# Designing a minibinder for a molluscan GSKIP domain protein

A phenylalanine juts from a helix of the target, a GSKIP domain-containing protein from Mollusca, and two helices of an 89-residue minibinder close around its ring. Here we follow that binder through a series of mutations. Structures are computed rather than measured, as is every verdict on whether binding rises, falls or holds.

Target sequence: MNIDEDSRDATESCQPLKIEANEAVKEVAFAVKSVEISSKIPPKEDEVFLNLCTLEGETYCVELSLQGFRIVGSEYDTIDQNINCRHFETIYSLLDSVSPNYRQTFGDALMKKLSMLEGDGGDEPMSQD

Starting binder: PSFYELFIELTKILNELVAAIEVSKKLSKKEKEELLMRILMIYMMVKAEPTVEVAEEGLRMAREMREENKDVIEEGKRIYRERRRGLPQ

Predicted structure:
């Protein structure tokens, strides 16, 4: 937008986080039963919440903040003050910590990333090793 | 350690590497592709023969790769932090 400054940089502080959350939802859809941004937890300036159901059927409410991704609830749309989970840099690392079936699909996800890179400017087939 | 414990540690390291490689500004597109292919090969080797011995070798390879790419990993941590704060990169 050429109104430049679109001064929203100063207002909706969640814009970078909301962008990151949307990217995370798209990237891990193959590796979970469902994932989407919570529509019930009120948006805040520095937090975005995701509802995640792993391939095992386990549900989580995940907070994305300046410090990364963190499980905050064991049910959708729920913040449980008794949960003390650490922050992860990526949704992949979070899934790796809680989803054995994600660990089994890691290779498929990586092959997809590689095929996107090659299709973009490369041309080299993914040889086996 | 059991195969299961080794596999958990292995995938943890591989995910850390993938995250850093994806956002790296130091790596060319071809360098990213090569590194991601190496990660895939380590993972597939262990998955194809899920024994303690193969998992130990996979983990050794992953740790070596993490050491070889320490600066890419530190760059990645900084980039993720800065993006979340809205800082230009």
């Amino acid at each position: 937008m050429n109104i430049d400054e679109d001064s929203r940089d100063a207002t909706e502080s969640c814009q970078p986080l909301k962008i990151e959350a949307n990217e995370a939802v798209k990237e891990v859809a193959f590796a979970v039963k469902s994932v989407e941004i919570s529509s019930k937890i009120p948006p805040k300036e520095d937090e975005v919440f995701l509802n995640l159901c792993t391939l095992e059927g386990e549900t989580y409410c995940v907070e994305l903040s300046l410090q990364g991704f963190r499980i905050v609830g064991s049910e959708y749309d729920t913040i449980d003050q008794n949960i003390n989970c650490r922050h992860f840099e990526t949704i992949y690392s979070l899934l790796d910590s809680v989803s054995p079936n994600y660990r089994q699909t890691f290779g498929d996800a990586l092959m997809k990333k590689l095929s996107m890179l090659e299709g973009d400017g490369g041309d080299e087939p993914m040889s086996q090793d | 350690p059991s195969f299961y414990e080794l596999f958990i540690e292995l995938t943890k390291i591989l995910n850390e590497l993938v995250a850093a490689i994806e956002v790296s500004k130091k790596l060319s597109k071809k360098e990213k592709e090569e590194l991601l292919m190496r990660i895939l090969m380590i993972y597939m080797m262990v998955k194809a023969e899920p024994t303690v011995e193969v998992a130990e070798e996979g983990l050794r390879m992953a740790r070596e790769m993490r050491e070889e790419n320490k600066d890419v990993i530190e760059e990645g941590k900084r980039i993720y932090r800065e993006r979340r704060r809205g800082l230009p990169q």

That phenylalanine is the target's Phe106. Beyond it runs a greasy strip of Leu110, Met111, Leu114 and Leu117, while Asp96, Arg103 and Lys113 add charges nearby. The binder's first two helices cover this region, and its third reaches the target's Glu20 and Glu89.

Each trial is compared with the current lead, initially the starting binder. Mutated residues always belong to the binder, and their contact partners to the target.

## Trial 1: Y4E + I39V

Tyr4, on helix 1, grazes Pro100 and Arg103, while Ile39, on helix 2, rests against Phe106 and Leu110. The predicted effect is positive, and this variant becomes the current lead.

Glu4 only brushes Arg103, and Val39 keeps both hydrophobic partners. The binder's Thr11 now meets Arg103 and its Val18 meets Leu110, though its Lys29 leaves Gly121. The smaller valine may let the helices settle closer, but either mutation could be responsible.

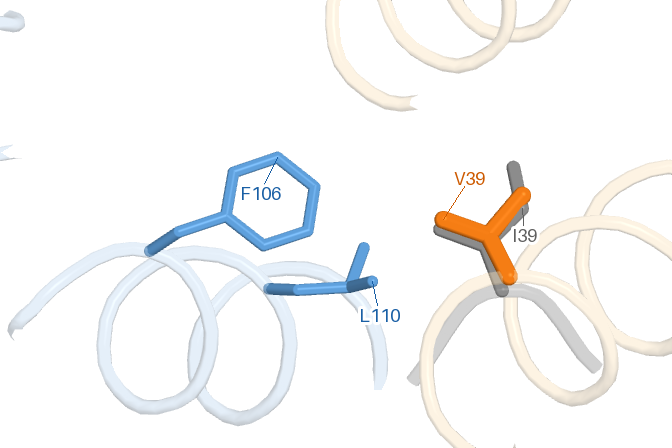
I39V beside Phe106 and Leu110, with the old side chain in gray, the new one in orange and target residues in blue. In every panel, a dashed line is a polar contact in that particular model; the description keeps to bonds found in a majority of the models.

## Trial 2: K47S

Lys47, on helix 2, hydrogen-bonds to the backbone of Gln104. With serine there, the design is expected to be a weaker binder.

Ser47 finds no lasting partner, and the binder's Lys29 also loses its hydrogen bond to the Leu117 backbone. Serine may be too short for this edge of the site, and it favors helices less than lysine does.

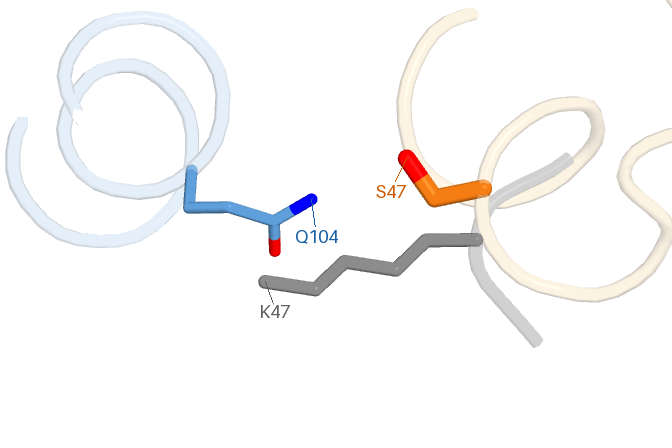
K47S and the target's Gln104.

## Trial 3: T11N + E33A

Thr11, on helix 1, hydrogen-bonds to Asp96 and leans on Arg103. Glu33, on helix 2, lies against the like-charged Glu118. Together, the mutations have a negative predicted effect.

Ala33 still touches Glu118, without the repulsion. Asn11 keeps Arg103 but drops the bond to Asp96, a plausible cost that this pairing cannot isolate.

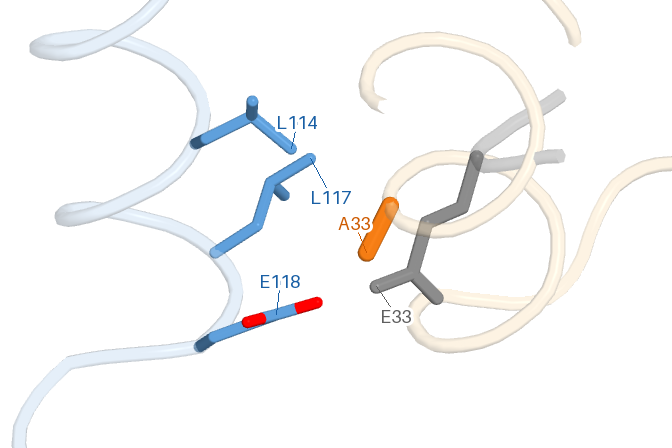
E33A near the target's Leu114, Leu117 and Glu118.

## Trial 4: L36I + R84D

Leu36, on helix 2, nestles against Leu110 and Leu114. Arg84, on helix 3, lies along Leu17, Glu20 and Leu66, forms salt bridges with Glu20 and Glu89, and hydrogen-bonds to the Glu89 backbone. The predicted effect is strongly negative.

The variant cannot be placed reliably on the target. An aspartate between two glutamates would probably turn attraction into repulsion, although isoleucine's different branching may hurt too.

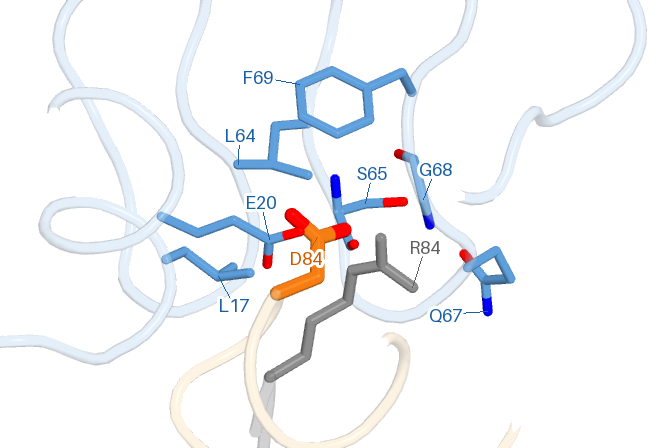
R84D laid onto the current lead's pose, near the target's Leu17, Glu20 and Leu64.

## Trial 5: Y43Q + R84H

Tyr43, on helix 2, covers Phe106 and Gly107 and hydrogen-bonds to the backbones of Arg103 and Gln104. Arg84 bridges Glu20 and Glu89. A much weaker binder is expected.

No trustworthy complex emerges. Glutamine gives up the aromatic ring, and histidine lacks arginine's reach and dependable charge, so either could be to blame.

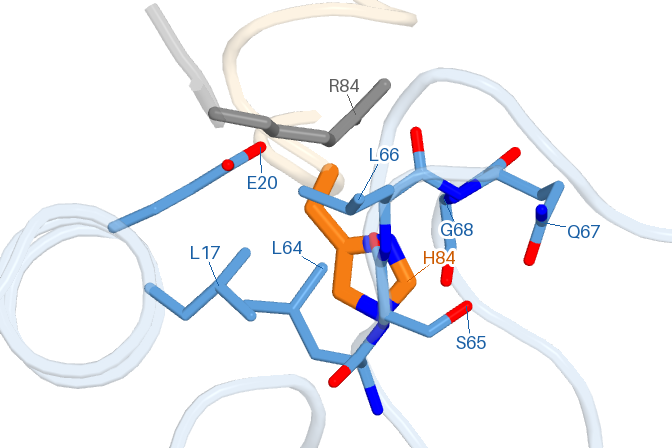
R84H superimposed on the current lead's pose, with the target's Leu17, Glu20 and Leu66.

## Trial 6: T11E + L40M

Thr11 bonds to Asp96 and touches Arg103, while Leu40, on helix 2, sits among Gly107, Leu110, Met111 and Leu114. This pair has a large negative predicted effect.

The binding position becomes uncertain. Glu11 would bring a negative charge up to Asp96, and flexible methionine may fill the hollow less snugly than leucine. Their contributions cannot be separated.

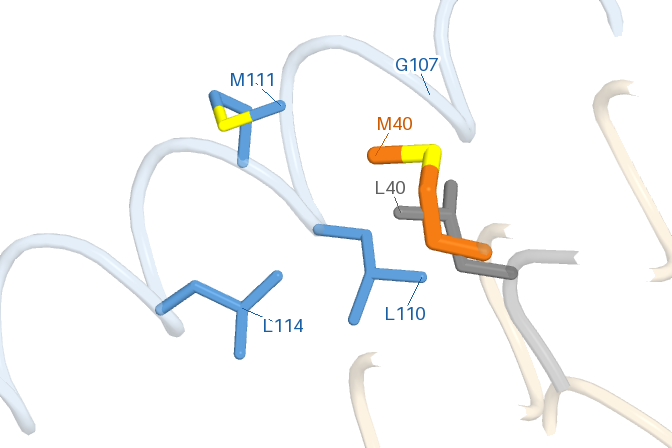
L40M among the target's Gly107, Leu110, Met111 and Leu114.

## Trial 7: E4K + V18D

Glu4 skims Arg103, and Val18, on helix 1, presses against Phe106 and Leu110. The variant is expected to bind far more weakly.

Lys4 makes no consistent contact. Asp18 gains a salt bridge to Lys113 but abandons both hydrophobic partners, and the binder's Glu33 slips off Glu118. A charge beside the greasy patch is the likelier culprit, since an exposed salt bridge seldom repays lost packing.

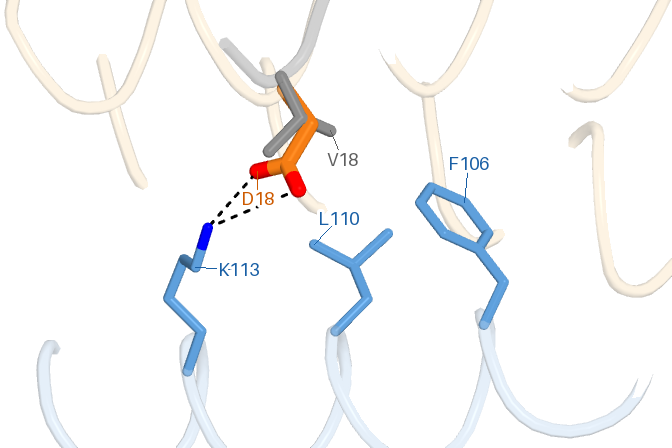
V18D with the target's Phe106, Leu110 and Lys113.

## Trial 8: K77P + Y80Q

Both positions lie on helix 3, where Lys77 grazes Glu89 and Tyr80 rests on Thr90. The predicted effect is sharply negative.

The model offers no dependable arrangement of the two proteins. Proline lacks the backbone hydrogen that a helix needs, so it may distort the segment carrying the binder's Arg84. Gln80's share is unknown.

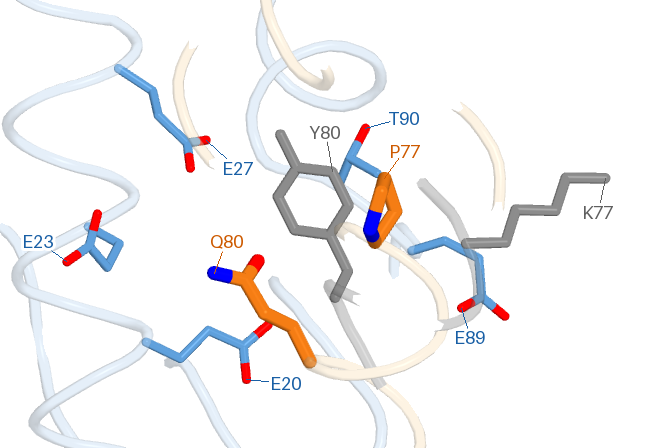
K77P + Y80Q near the target's Glu20, Glu89 and Thr90.

## Trial 9: E4Y + E33R

Glu4, at the fringe of Arg103, reverts to tyrosine, and Glu33, next to Glu118, reverses its charge. The result is expected to be a much weaker binder.

Tyr4 only brushes Arg103. Arg33 forms a salt bridge with Glu118 and lies against Leu117, while the binder's Met44 and Lys77 gain contacts with Met111 and Glu89. These seemingly helpful changes do not explain the result.

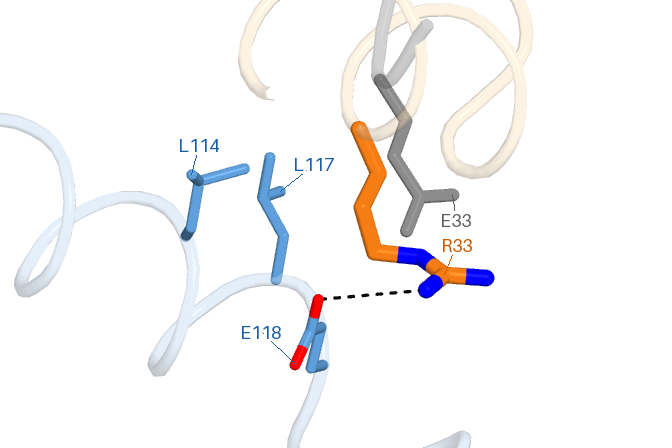
E33R alongside the target's Leu114, Leu117 and Glu118.

## Trial 10: L14Y

Leu14, on helix 1, is one of the side chains surrounding Phe106. Tyrosine in its place has a strongly negative predicted effect.

Tyr14 still meets Phe106, but on helix 2 the binder's Leu40 loses Gly107 and its Glu33 loses Glu118. The bulky ring probably wedges into a tight space and shifts the neighboring helix.

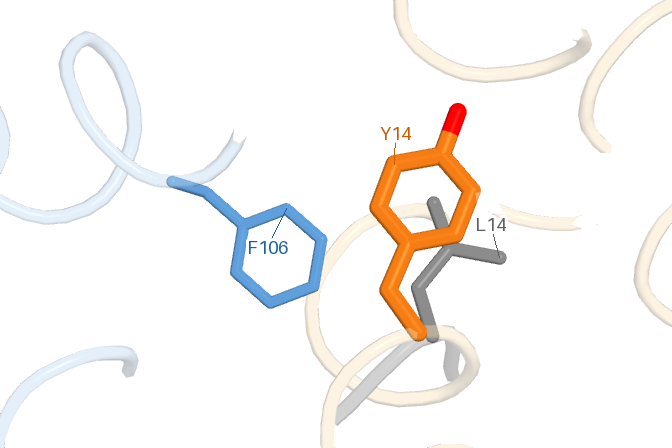
L14Y against the target's Phe106.

## Trial 11: N15Y + K47H

Asn15, on helix 1, hydrogen-bonds to Asp96 and Tyr102 and touches Phe106. Lys47 reaches the Gln104 backbone. Far weaker binding is expected.

The docking is too uncertain to read contacts from. Tyrosine is likely too large to reproduce asparagine's compact hydrogen bonds, though histidine may add to the damage.

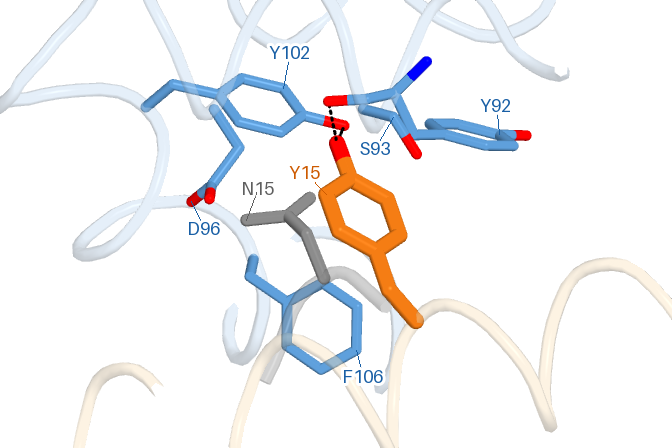
N15Y amid the target's Tyr92, Asp96, Tyr102 and Phe106.

## Trial 12: A19L

Ala19, on helix 1, makes only glancing contact with Thr90. For leucine, the predicted effect is large and negative.

Leu19 presses into Thr90 and Tyr92, while the binder's Asn15 loses its packing against Asp96. The larger side chain may prop helix 1 away from the surface.

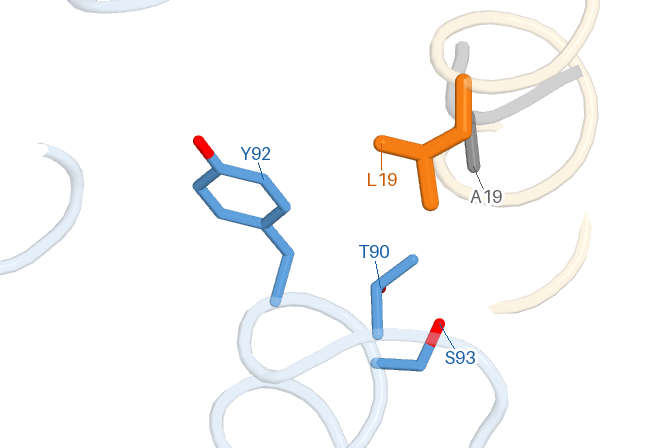
A19L facing the target's Thr90, Tyr92 and Ser93.

## Trial 13: T11Q + V18L

Thr11 contacts Asp96 and Arg103, and Val18 contacts Phe106 and Leu110. Lengthening both gives what is expected to be a weaker binder.

Gln11, like asparagine earlier, keeps Arg103 but loses the Asp96 hydrogen bond. Leu18 holds Phe106 and trades Leu110 for Tyr92 and Lys113. Either loss might outweigh the gains, which include a hydrogen bond from the binder's Arg84 to the Leu66 backbone.

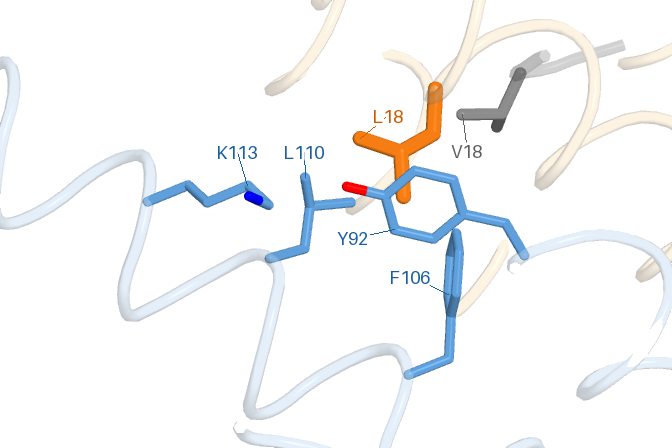
V18L with the target's Tyr92, Phe106, Leu110 and Lys113.

## Trial 14: Y80R

Tyr80 lies against Thr90, beside the target's acidic patch. Arginine here is expected to make a stronger binder, and the variant takes over as the current lead.

Arg80 makes only light contact with Glu89, Thr90 and Tyr92, so packing does not account for the gain. Longer-range attraction to Glu20 and Glu89 is a reasonable guess, although no new salt bridge appears.

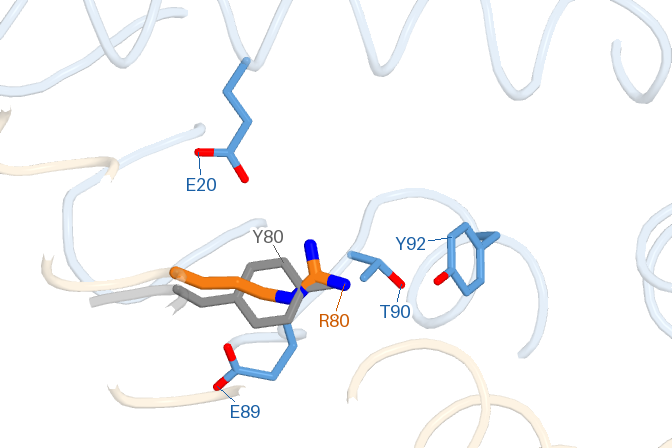
Y80R near the target's Glu20, Glu89, Thr90 and Tyr92.

## Trial 15: E22V + G86F

Glu22, on helix 1, forms a salt bridge with Lys113 and a hydrogen bond with Tyr92, but sits near the like-charged Glu27. Gly86, in a loop, grazes Pro16. The predicted effect is negative.

Val22 merely brushes Lys113, and Phe86 gains no firmer hold on Pro16. Losing two polar bonds may cost more than escaping Glu27 saves, though replacing a flexible glycine could also matter.

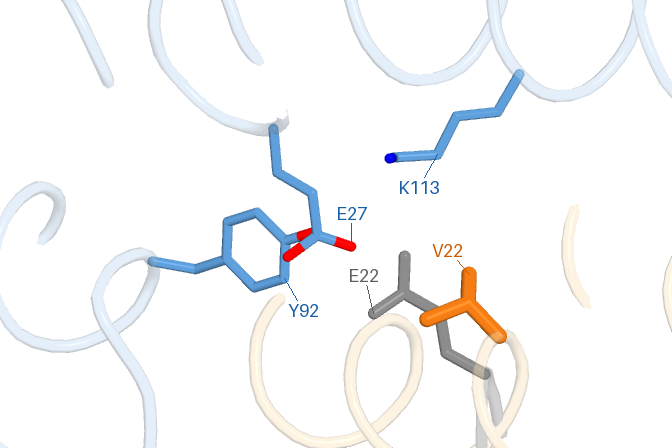
E22V beside the target's Glu27, Tyr92 and Lys113.

## Trial 16: Y43E

Tyr43 spans Phe106 and Gly107 while bonding to the Arg103 and Gln104 backbones. The glutamate variant is expected to be a far weaker binder.

Glu43 retains only Phe106. Glycine has no side chain, so Gly107 leaves a flat spot that probably suits a ring, and a carboxylate cannot donate hydrogen bonds as tyrosine's hydroxyl does.

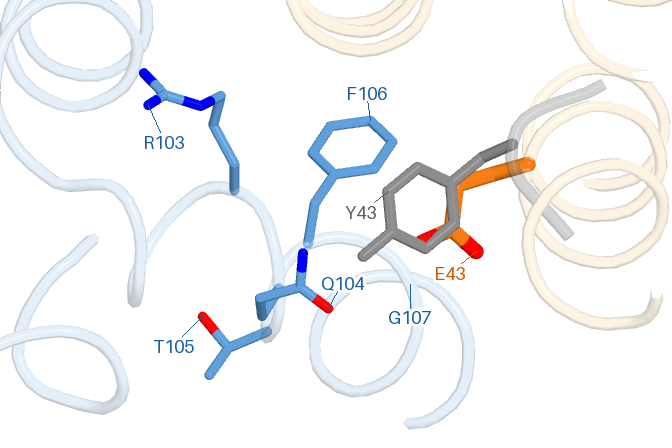
Y43E along the target's helix from Arg103 to Gly107.

## Trial 17: R84Y

Arg84 stretches past Leu17 and Leu66 to pair with Glu20 and Glu89. Changing it alone has a severely negative predicted effect.

The binder no longer settles into a credible position. This time the loss traces to position 84 itself, and together with the aspartate and histidine variants it suggests a need for a long, positively charged side chain.

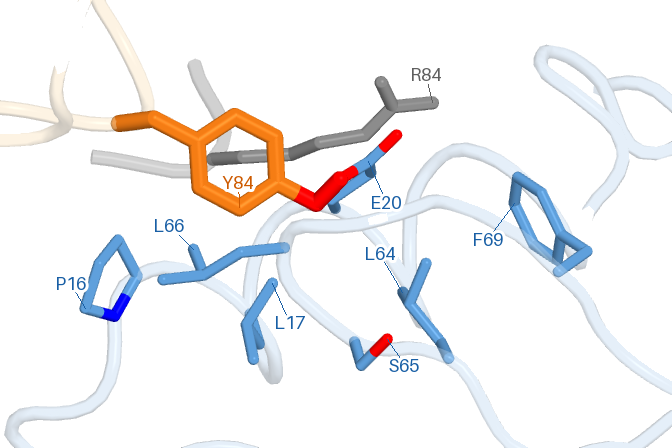
R84Y near the target's Leu17, Glu20 and Leu66.

## Trial 18: E4K + E33Y

Glu4 has no regular partner in the current lead, and Glu33 abuts Glu118. The predicted effect is roughly neutral, so the current lead stays.

Lys4 is likewise unengaged. Tyr33 spreads over Leu114, Leu117 and Glu118 and hydrogen-bonds to the last, while the binder's Val18 loses Leu110. Gains and losses may cancel. The tolerance of Lys4 here also strengthens the suspicion that V18D drove the drop in trial 7.

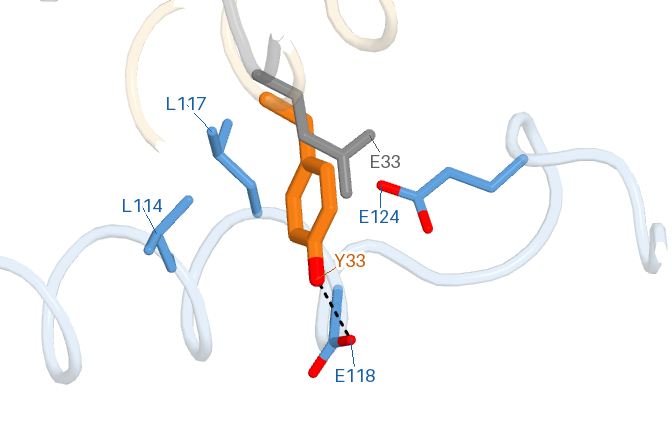
E33Y with the target's Leu114, Leu117 and Glu118.

## Trial 19: K47E

Lys47 donates a hydrogen bond to the Gln104 backbone. Reversing its charge leaves predicted binding about the same, and the mutation is not kept.

Glu47 only skims Gln104. The binder's Ala19 gains a backbone hydrogen bond to Tyr92, and its Thr11 loses Arg103. The lysine's bond thus looks dispensable, so serine's earlier cost may reflect its short length or poorer helix preference.

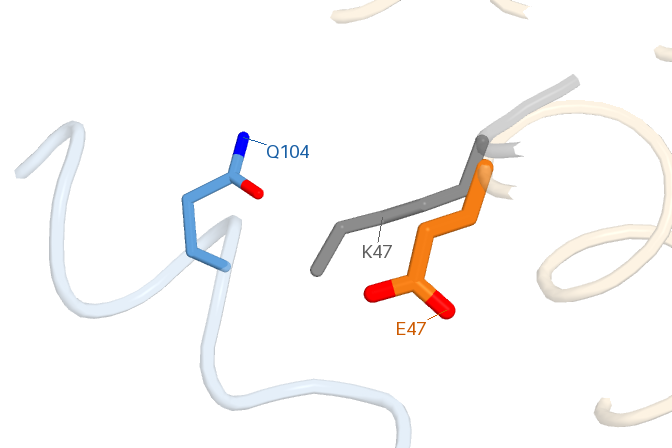
K47E next to the target's Gln104.

## The final design

The best design overall comes from trial 14 and carries Y4E + I39V + Y80R. It is expected to be a much stronger binder than the starting design, and its interface is modelled with confidence.

Final binder: PSFEELFIELTKILNELVAAIEVSKKLSKKEKEELLMRVLMIYMMVKAEPTVEVAEEGLRMAREMREENKDVIEEGKRIRRERRRGLPQ

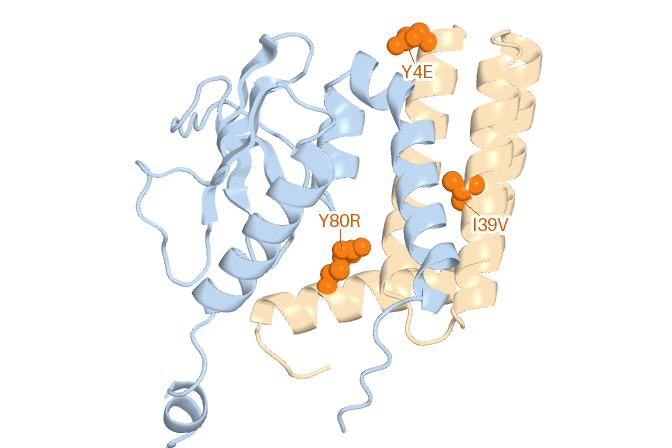
The final complex, with the target in pale blue, the binder in pale orange and side chains that differ from the start as orange spheres.

## What this target wants

The predictions favor a closely fitted hydrophobic surface over the target's Phe106, Leu110 and Leu114, supplied by the binder's Leu14, Val18, Leu36, Val39 and Leu40. They also favor tyrosine at binder position 43, covering the target's Gly107 and bonding to the nearby backbone.

At the target's Glu20 and Glu89, the preference is for arginine at binder position 84, helped by another at 80. The binder's Thr11 and Asn15 offer compact hydrogen bonds to Asp96, and its Glu22 pairs with Lys113, though these positions were only changed alongside others. Binder positions 4, 33 and 47 accept some substitutions, but not all.

The predictions argue against extra bulk at binder positions 14 and 19, acid at 43, serine at 47 and, less directly, charge at 18 or proline in helix 3. An added contact or salt bridge is no guarantee of better predicted binding, particularly when it disturbs the fit around the target's Phe106.